Our target is a Bacteroidota protein annotated as putative beta-lactamase-inhibitor-like, or PepSY-like, and we may be looking at just one domain of it. The site lies mostly on beta strands, where nonpolar side chains sit among charged and polar ones.

Here is the target: MKKQILYIAALGLFTFSNAQDLYPNQVPSVILNEFNSRFPNASDVEWEMKGALYNVEFETGWDRDHEVWYDPEGKIVRQKDEITAKELPEAVSQTIKTKFKGYRIDDVERISDKGETVYKVEVNSLLKDDWDLVLNDKGELLSQTPD

And here is our starting binder, a nanobody: QVQLVESGGGLVQAGGSLRLSCAASGRTSSLLAMGWFRQAQGKEREFVATINLILEKTYYTNSVKGRFTISRDDATNTVYLQMNSLKPEDTAIYYCAAKGLSSYGYYYRPGGYDYWGQGTQVTVSS

Modelled complex:
């Protein structure tokens, strides 16, 4: 849907490696079988090659966006899941509440990368800069950058 | 536990191009960012460019914007610095740096990074 447009506008084309749209018949069957078994209710499924990885974007439920990266053997090496602010670990919510008073949480993603989990939290304010935050599950702020 | 190896440095004429590579090995699953700093003779190490691997966003010092492009290969944990329109003032030792998931640090300061390469010399002749 609109995610590819946002990535292009926010990150520019040079921030991504070689990305190539794929039809499902260009995706190894080991990957397709794993995907269909794990995400049987996925919709709006779009496949790409990103470097040597197979990337799939899809939606579930109430228009929740997801991205998954598979290696050629069918193992998930990275996953991004849109979640709600209520689904954040309490420690993460508390850090945002105390360090970013007056900000609203806009978008939240849970990102799993090779066994590590972090949370990307976009916060915004009426009069101040919007921020992209990265926190671990213990609520430690790891990165704060302009949106 | 993360090792960084730079390559691609060398001598080039003003206006030319070079592409630096930085390969990360070890426990690379814990990296938040990878970037480049440079140190000219007699000067302090200064920020050049970085990519936040989680946010997939890039940041540049002003003097290199529009000339340098940082990018990465997700499969190999390799980050590249494409340097175009090189100037004599770009002459420096270029260091690859990486930030883990352990603590906060400013992306434009050396103290914000946990791992460092040995550096590669870039020399731009007039």

Residues are numbered sequentially along each chain, without an antibody numbering scheme. Every structure and binding verdict here comes from prediction, and none has been measured. At the outset, the nanobody reaches the site mainly through its three binding loops, CDR1, CDR2 and CDR3. A script chooses the mutations, applying each set to the running best.

We begin with leucine 32 to methionine and lysine 57 to aspartate. With these, the binder is predicted to bind far less avidly. In CDR1, Leu32 rests on the target's Val134, Leu142 and Ser143, while Lys57 in CDR2 forms salt bridges with its Asp132 and Asp147. The variant has no dependable placement on the target. Putting an acid beside two acids is a plausible cause, though the methionine may contribute.

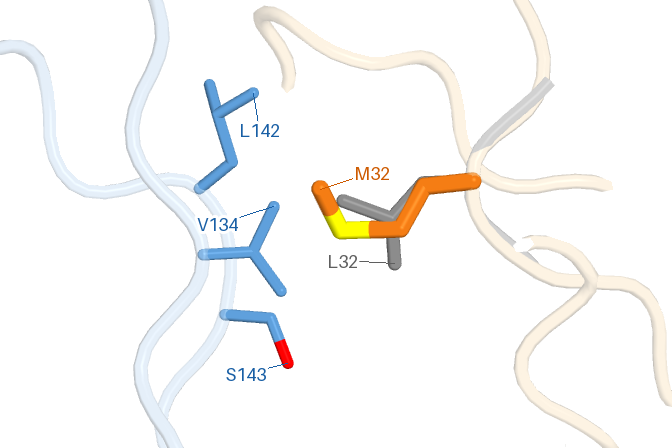
Leucine 32 to methionine, overlaid on the earlier pose by the target's Val134, Leu142 and Ser143, with the old side chain gray, the new orange and target residues blue. These views use one predicted model apiece and draw its polar contacts as dashes; the description keeps to bonds found in a majority of the models.

With isoleucine 54 to valine and lysine 99 to arginine, the binder is predicted to grip worse. Ile54 in CDR2 lies against the target's Val118 and Val134, whereas Lys99 in CDR3 only grazes its Leu142. Both mutations are conservative, yet the binding mode becomes uncertain, and the contacts don't say why.

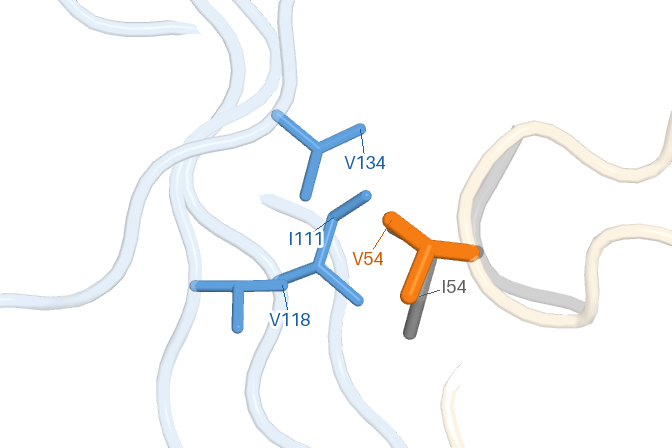
Isoleucine 54 to valine, with the target's Ile111, Val118 and Val134.

What serine 29 to glutamine and tyrosine 104 to methionine do to predicted binding is weaken it greatly. Ser29 in CDR1 touches the target's Lys114, and Tyr104 in CDR3 covers its Leu142, Ser143 and Gln144. No convincing complex emerges, perhaps because a flexible methionine cannot replace a broad, flat ring.

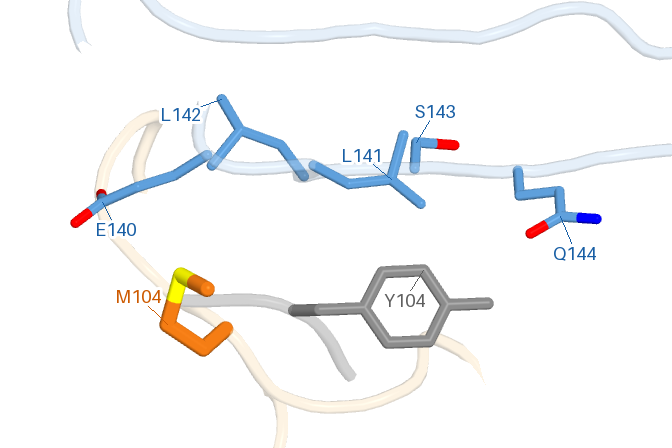
Tyrosine 104 to methionine, beside the target's Glu140 through Gln144.

Next come leucine 55 to glutamate and lysine 99 to arginine, and the modelled affinity falls sharply. Leu55 in CDR2 nestles among the target's Lys120, Asp132, Val134 and Thr145. Glutamate would bring a charge against that valine and close to that aspartate, which may be why the binder finds no settled position.

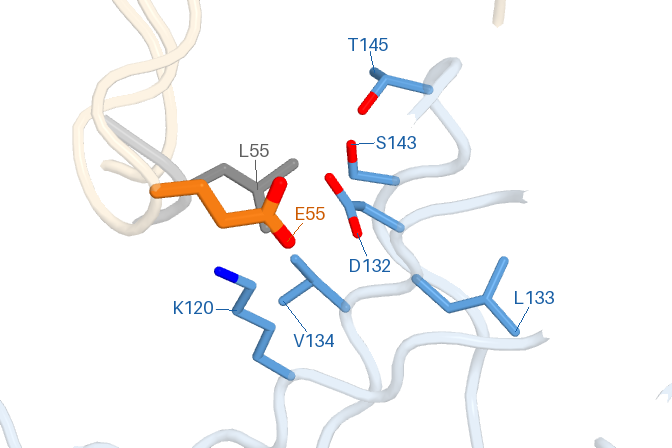
Leucine 55 to glutamate, overlaid on the earlier pose near the target's Lys120, Asp132, Val134 and Thr145.

With leucine 55 to asparagine alone, the binder is expected to bind much less avidly. Asparagine is neutral and close to leucine in size, but again no reliable pose results. Taken with the glutamate, this suggests that the position needs nonpolar surface despite its charged neighbours.

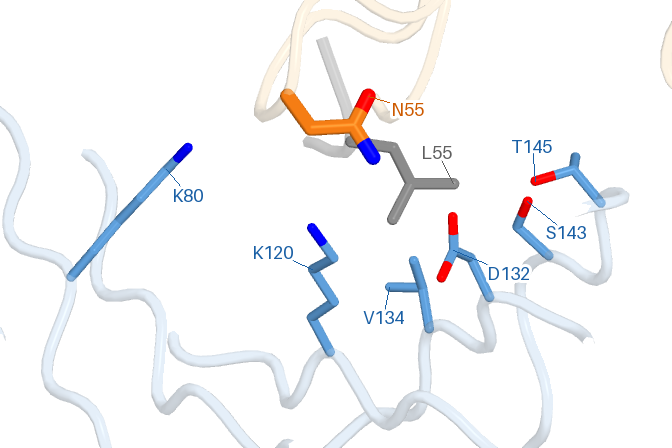
Leucine 55 to asparagine, overlaid on the earlier pose near the target's Lys120, Asp132, Val134 and Thr145.

With leucine 32 to lysine and isoleucine 54 to phenylalanine, the computed grip is far worse. Both original side chains touch the target's Val134. Now one is charged and the other bulkier, and either could account for the lack of a trustworthy pose.

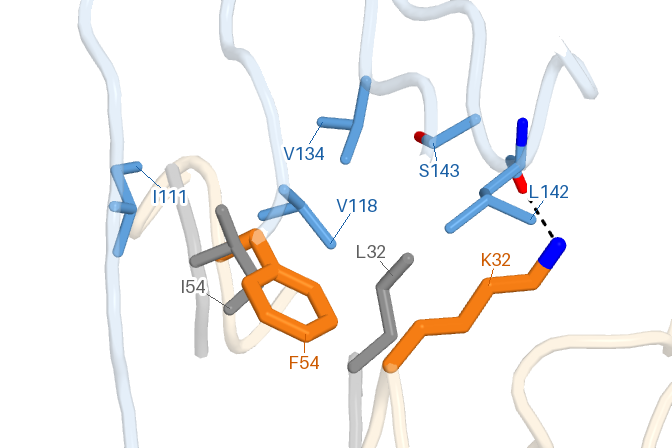
Leucine 32 to lysine and isoleucine 54 to phenylalanine, with the target's Val118, Val134 and Leu142.

Pairing leucine 32 to lysine with isoleucine 54 to leucine greatly weakens predicted binding. Position 54 keeps its size this time, and the docking is still uncertain. Suspicion falls on the lysine, which would have to lie on the target's nonpolar Val134 and Leu142, although we never see it alone.

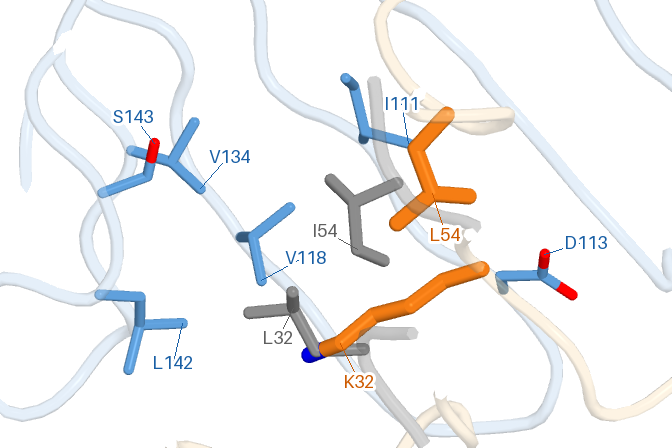
Leucine 32 to lysine and isoleucine 54 to leucine, with the target's Val118, Val134 and Leu142.

Through tyrosine 59 to methionine and tyrosine 104 to arginine, the expected affinity falls. Tyr59 in CDR2 both leans on the target's Thr145 and hydrogen bonds to it. Methionine lacks that hydroxyl, and arginine removes the ring beside the target's Leu142. Either loss might explain why no firm pose appears, and the starting design remains the running best.

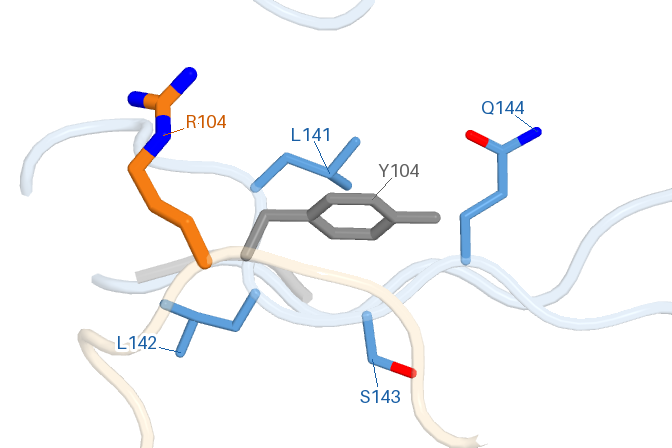
Tyrosine 104 to arginine, overlaid on the earlier pose beside the target's Leu141 through Gln144.

With threonine 28 to proline, the binder is predicted to bind more avidly. Thr28 in CDR1 only brushes the target's Lys114, and proline makes no lasting contact. The pose shifts, taking the binder's Ser29 off Lys114 and its Leu55 off the target's Thr145. These contacts don't explain the gain; perhaps proline, by restricting the backbone, holds the loop in a useful shape. This becomes the running best.

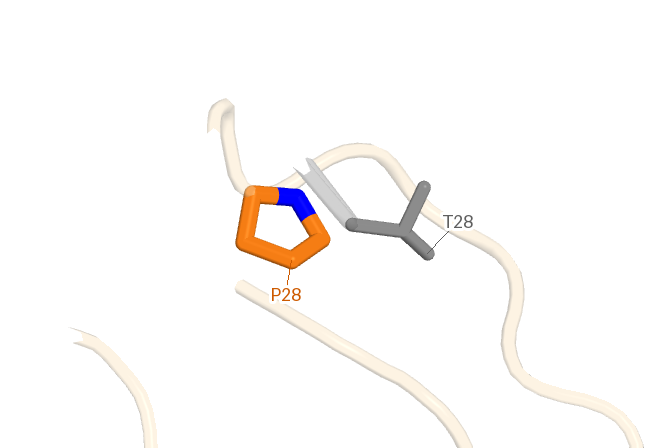
Threonine 28 to proline, with the old binder overlaid on the new pose and no target residue near enough to draw.

With serine 30 to phenylalanine and lysine 99 to arginine, the modelled grip is worse. Ser30 in CDR1 touches only the target's Glu116, while phenylalanine also reaches Asp113 and Val118. Arg99 hydrogen bonds to the backbone of the target's Leu142. However, among other rearrangements, the binder's Leu32 leaves Val134 and Ser143, and its Lys57 loses Asp147. Contacts gained at the mutated positions may be paid for elsewhere.

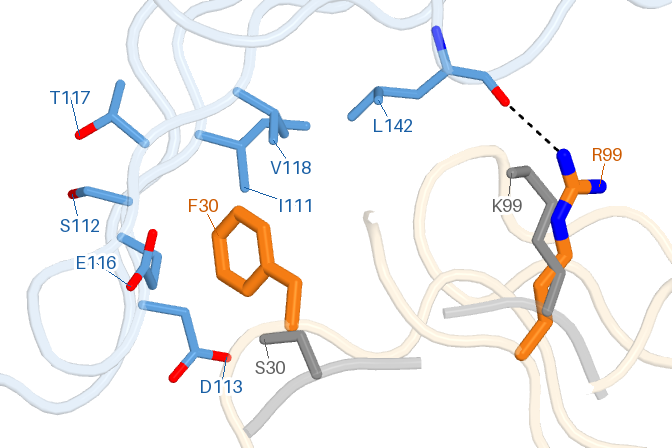
Serine 30 to phenylalanine and lysine 99 to arginine, with the target's Asp113, Glu116, Val118 and Leu142.

Leucine 32 to histidine and tyrosine 59 to lysine together weaken computed binding severely. A polar ring replaces the leucine on the target's Val134 and Leu142, and the tyrosine at its Thr145 is gone. No credible pose remains, and we can't divide the blame.

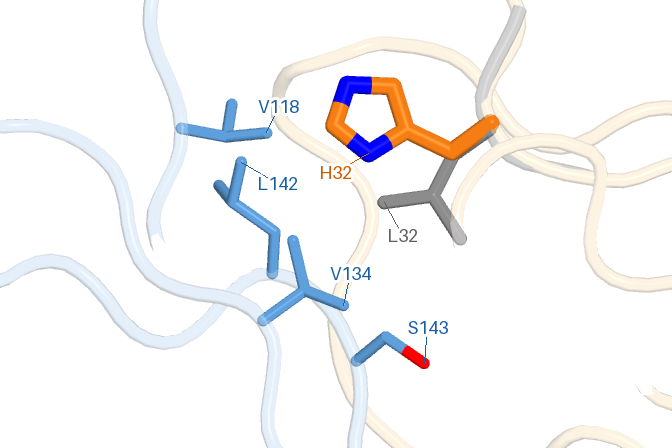
Leucine 32 to histidine, overlaid on the earlier pose by the target's Val118, Val134, Leu142 and Ser143.

With serine 30 to proline and leucine 53 to tryptophan, predicted affinity drops. Proline keeps serine's contact with the target's Glu116. In CDR2, Leu53 scarcely meets the target's Arg78, whereas Trp53 makes a backbone hydrogen bond to it. The binder shifts and picks up some packing, but its Asn52 loses a hydrogen bond to the target's Ser143, possibly a costly trade.

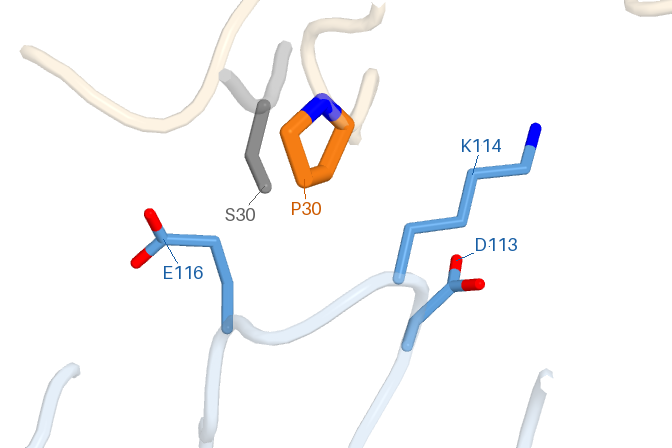
Serine 30 to proline, with the target's Asp113, Lys114 and Glu116.

With serine 30 to phenylalanine and serine 103 to arginine, the binder is expected to bind more avidly. Phe30 extends from the target's Glu116 across Ile111, Asp113 and Val118. In CDR3, Ser103 has no consistent contact, and arginine just skims the target's Leu142. The binder's Lys57 exchanges Asp147 for Thr145 and the backbone of Pro146, and its Leu101 gains a backbone hydrogen bond to Asn136. The ring's wider coverage probably helps, but its earlier pairing fared worse, so context seems to matter. Both mutations join the running best.

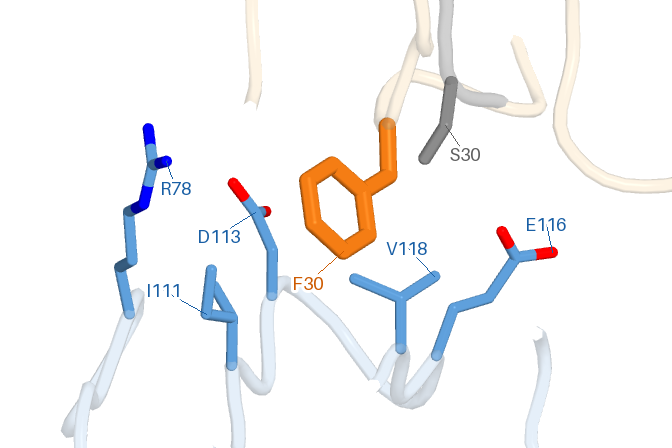
Serine 30 to phenylalanine, with the target's Ile111, Asp113, Glu116 and Val118.

With asparagine 52 to isoleucine and serine 102 to glycine, the predicted grip is far worse. Isoleucine cannot make Asn52's hydrogen bond to the target's Ser143, and rests on Thr145 instead. In CDR3, Ser102 lightly touches the target's Asn136, Glu140 and Leu142, and glycine keeps only the last. Despite gains elsewhere, the binder's Phe30 slips off Ile111 and its Leu55 off Val134. The missing hydrogen bond may matter, as may a looser loop.

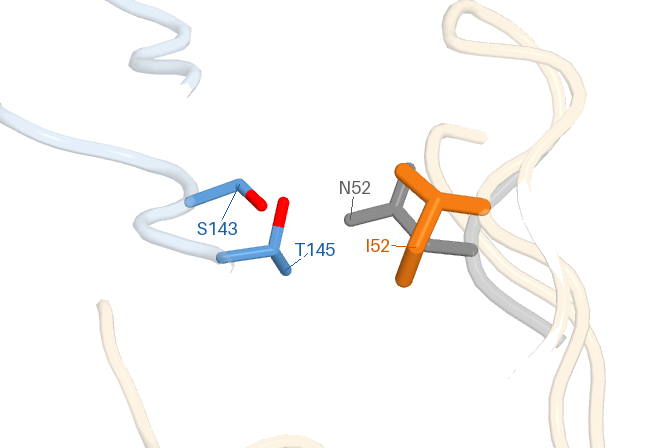
Asparagine 52 to isoleucine, with the target's Ser143 and Thr145.

What phenylalanine 30 to valine and arginine 103 to serine do to modelled binding is weaken it sharply. Valine still meets the target's Asp113 and Glu116 but loses Ile111 and Val118, the nonpolar partners. Ser103 again lacks a regular contact, and the binder's Leu101 loses its bond to Asn136. This fits a role for a large side chain at 30, without excluding one for the arginine.

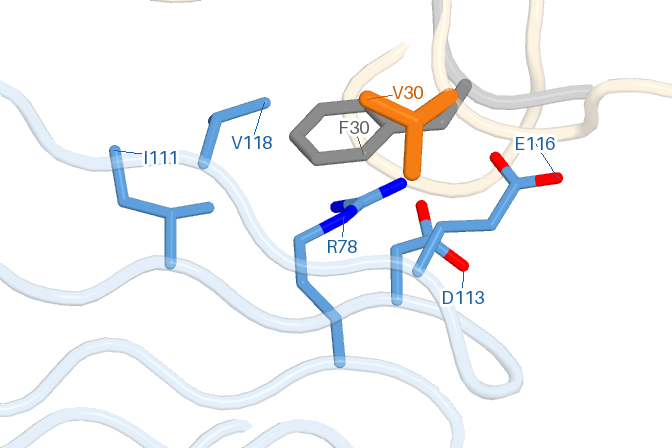
Phenylalanine 30 to valine, with the target's Ile111, Asp113, Glu116 and Val118.

Through isoleucine 54 to valine and glycine 105 to tryptophan, the computed affinity rises. By now Ile54 lies only on the target's Val134, and valine reaches Val118 too. In CDR3, Gly105 has no stable contact, while Trp105 forms a backbone-to-backbone hydrogen bond with the target's Leu142. The binder's Tyr104 adds a bond to the backbone of Gln144, though its Leu32 leaves Ser143. Replacing glycine may steady the loop against this strand. Valine appeared earlier in a variant predicted to be weaker, so we can't credit it alone. Both mutations are kept.

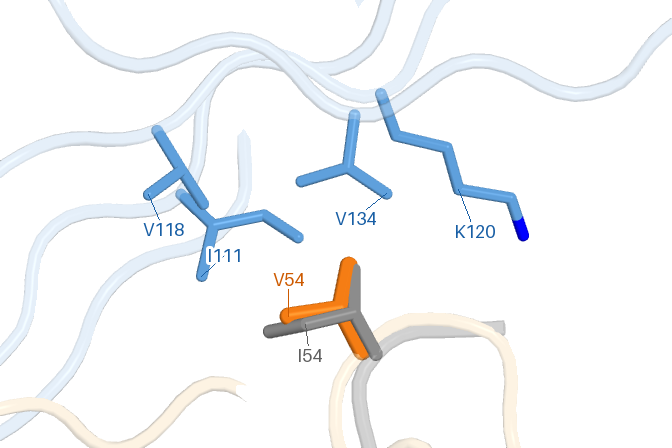
Isoleucine 54 to valine, with the target's Ile111, Val118, Lys120 and Val134.

That variant is the overall best, with a confidently modelled interface and much stronger predicted binding than the start. It carries Pro28, Phe30, Val54, Arg103 and Trp105.

Here is its sequence: QVQLVESGGGLVQAGGSLRLSCAASGRPSFLLAMGWFRQAQGKEREFVATINLVLEKTYYTNSVKGRFTISRDDATNTVYLQMNSLKPEDTAIYYCAAKGLSRYWYYYRPGGYDYWGQGTQVTVSS

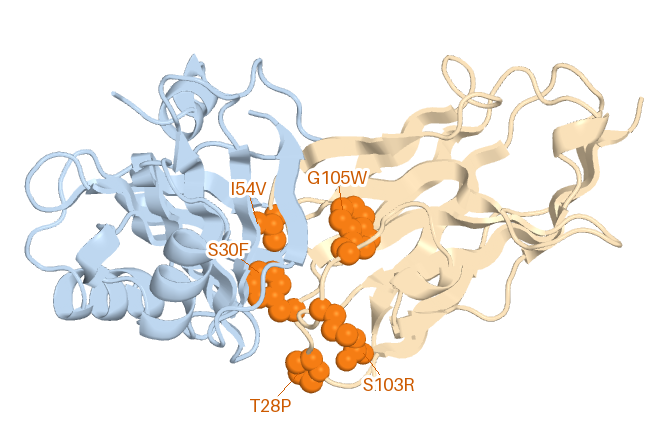
The whole final complex, with the target pale blue, the binder pale orange and side chains that differ from the start as orange spheres.

So what does this target want? The predictions favor nonpolar cover for its Ile111, Val118, Val134 and Leu142, supplied by the binder's aromatic Phe30, compact Val54, and leucines at 32, 55 and 101. Around that core, they favor Asn52 bonding to the target's Ser143, Tyr59 to its Thr145, and a positive Lys57 facing its Asp132. In CDR3, they favor the Tyr104 ring and hydrogen bonds to the backbone of the target's Leu142 and Gln144. They also favor proline at binder position 28, though it makes no steady contact.

They argue most directly against a polar side chain at binder position 55. More tentatively, since these mutations come in pairs, they discourage polar or charged residues at 32, an acid at 57, arginine at 99, and giving up Asn52 or either interface tyrosine.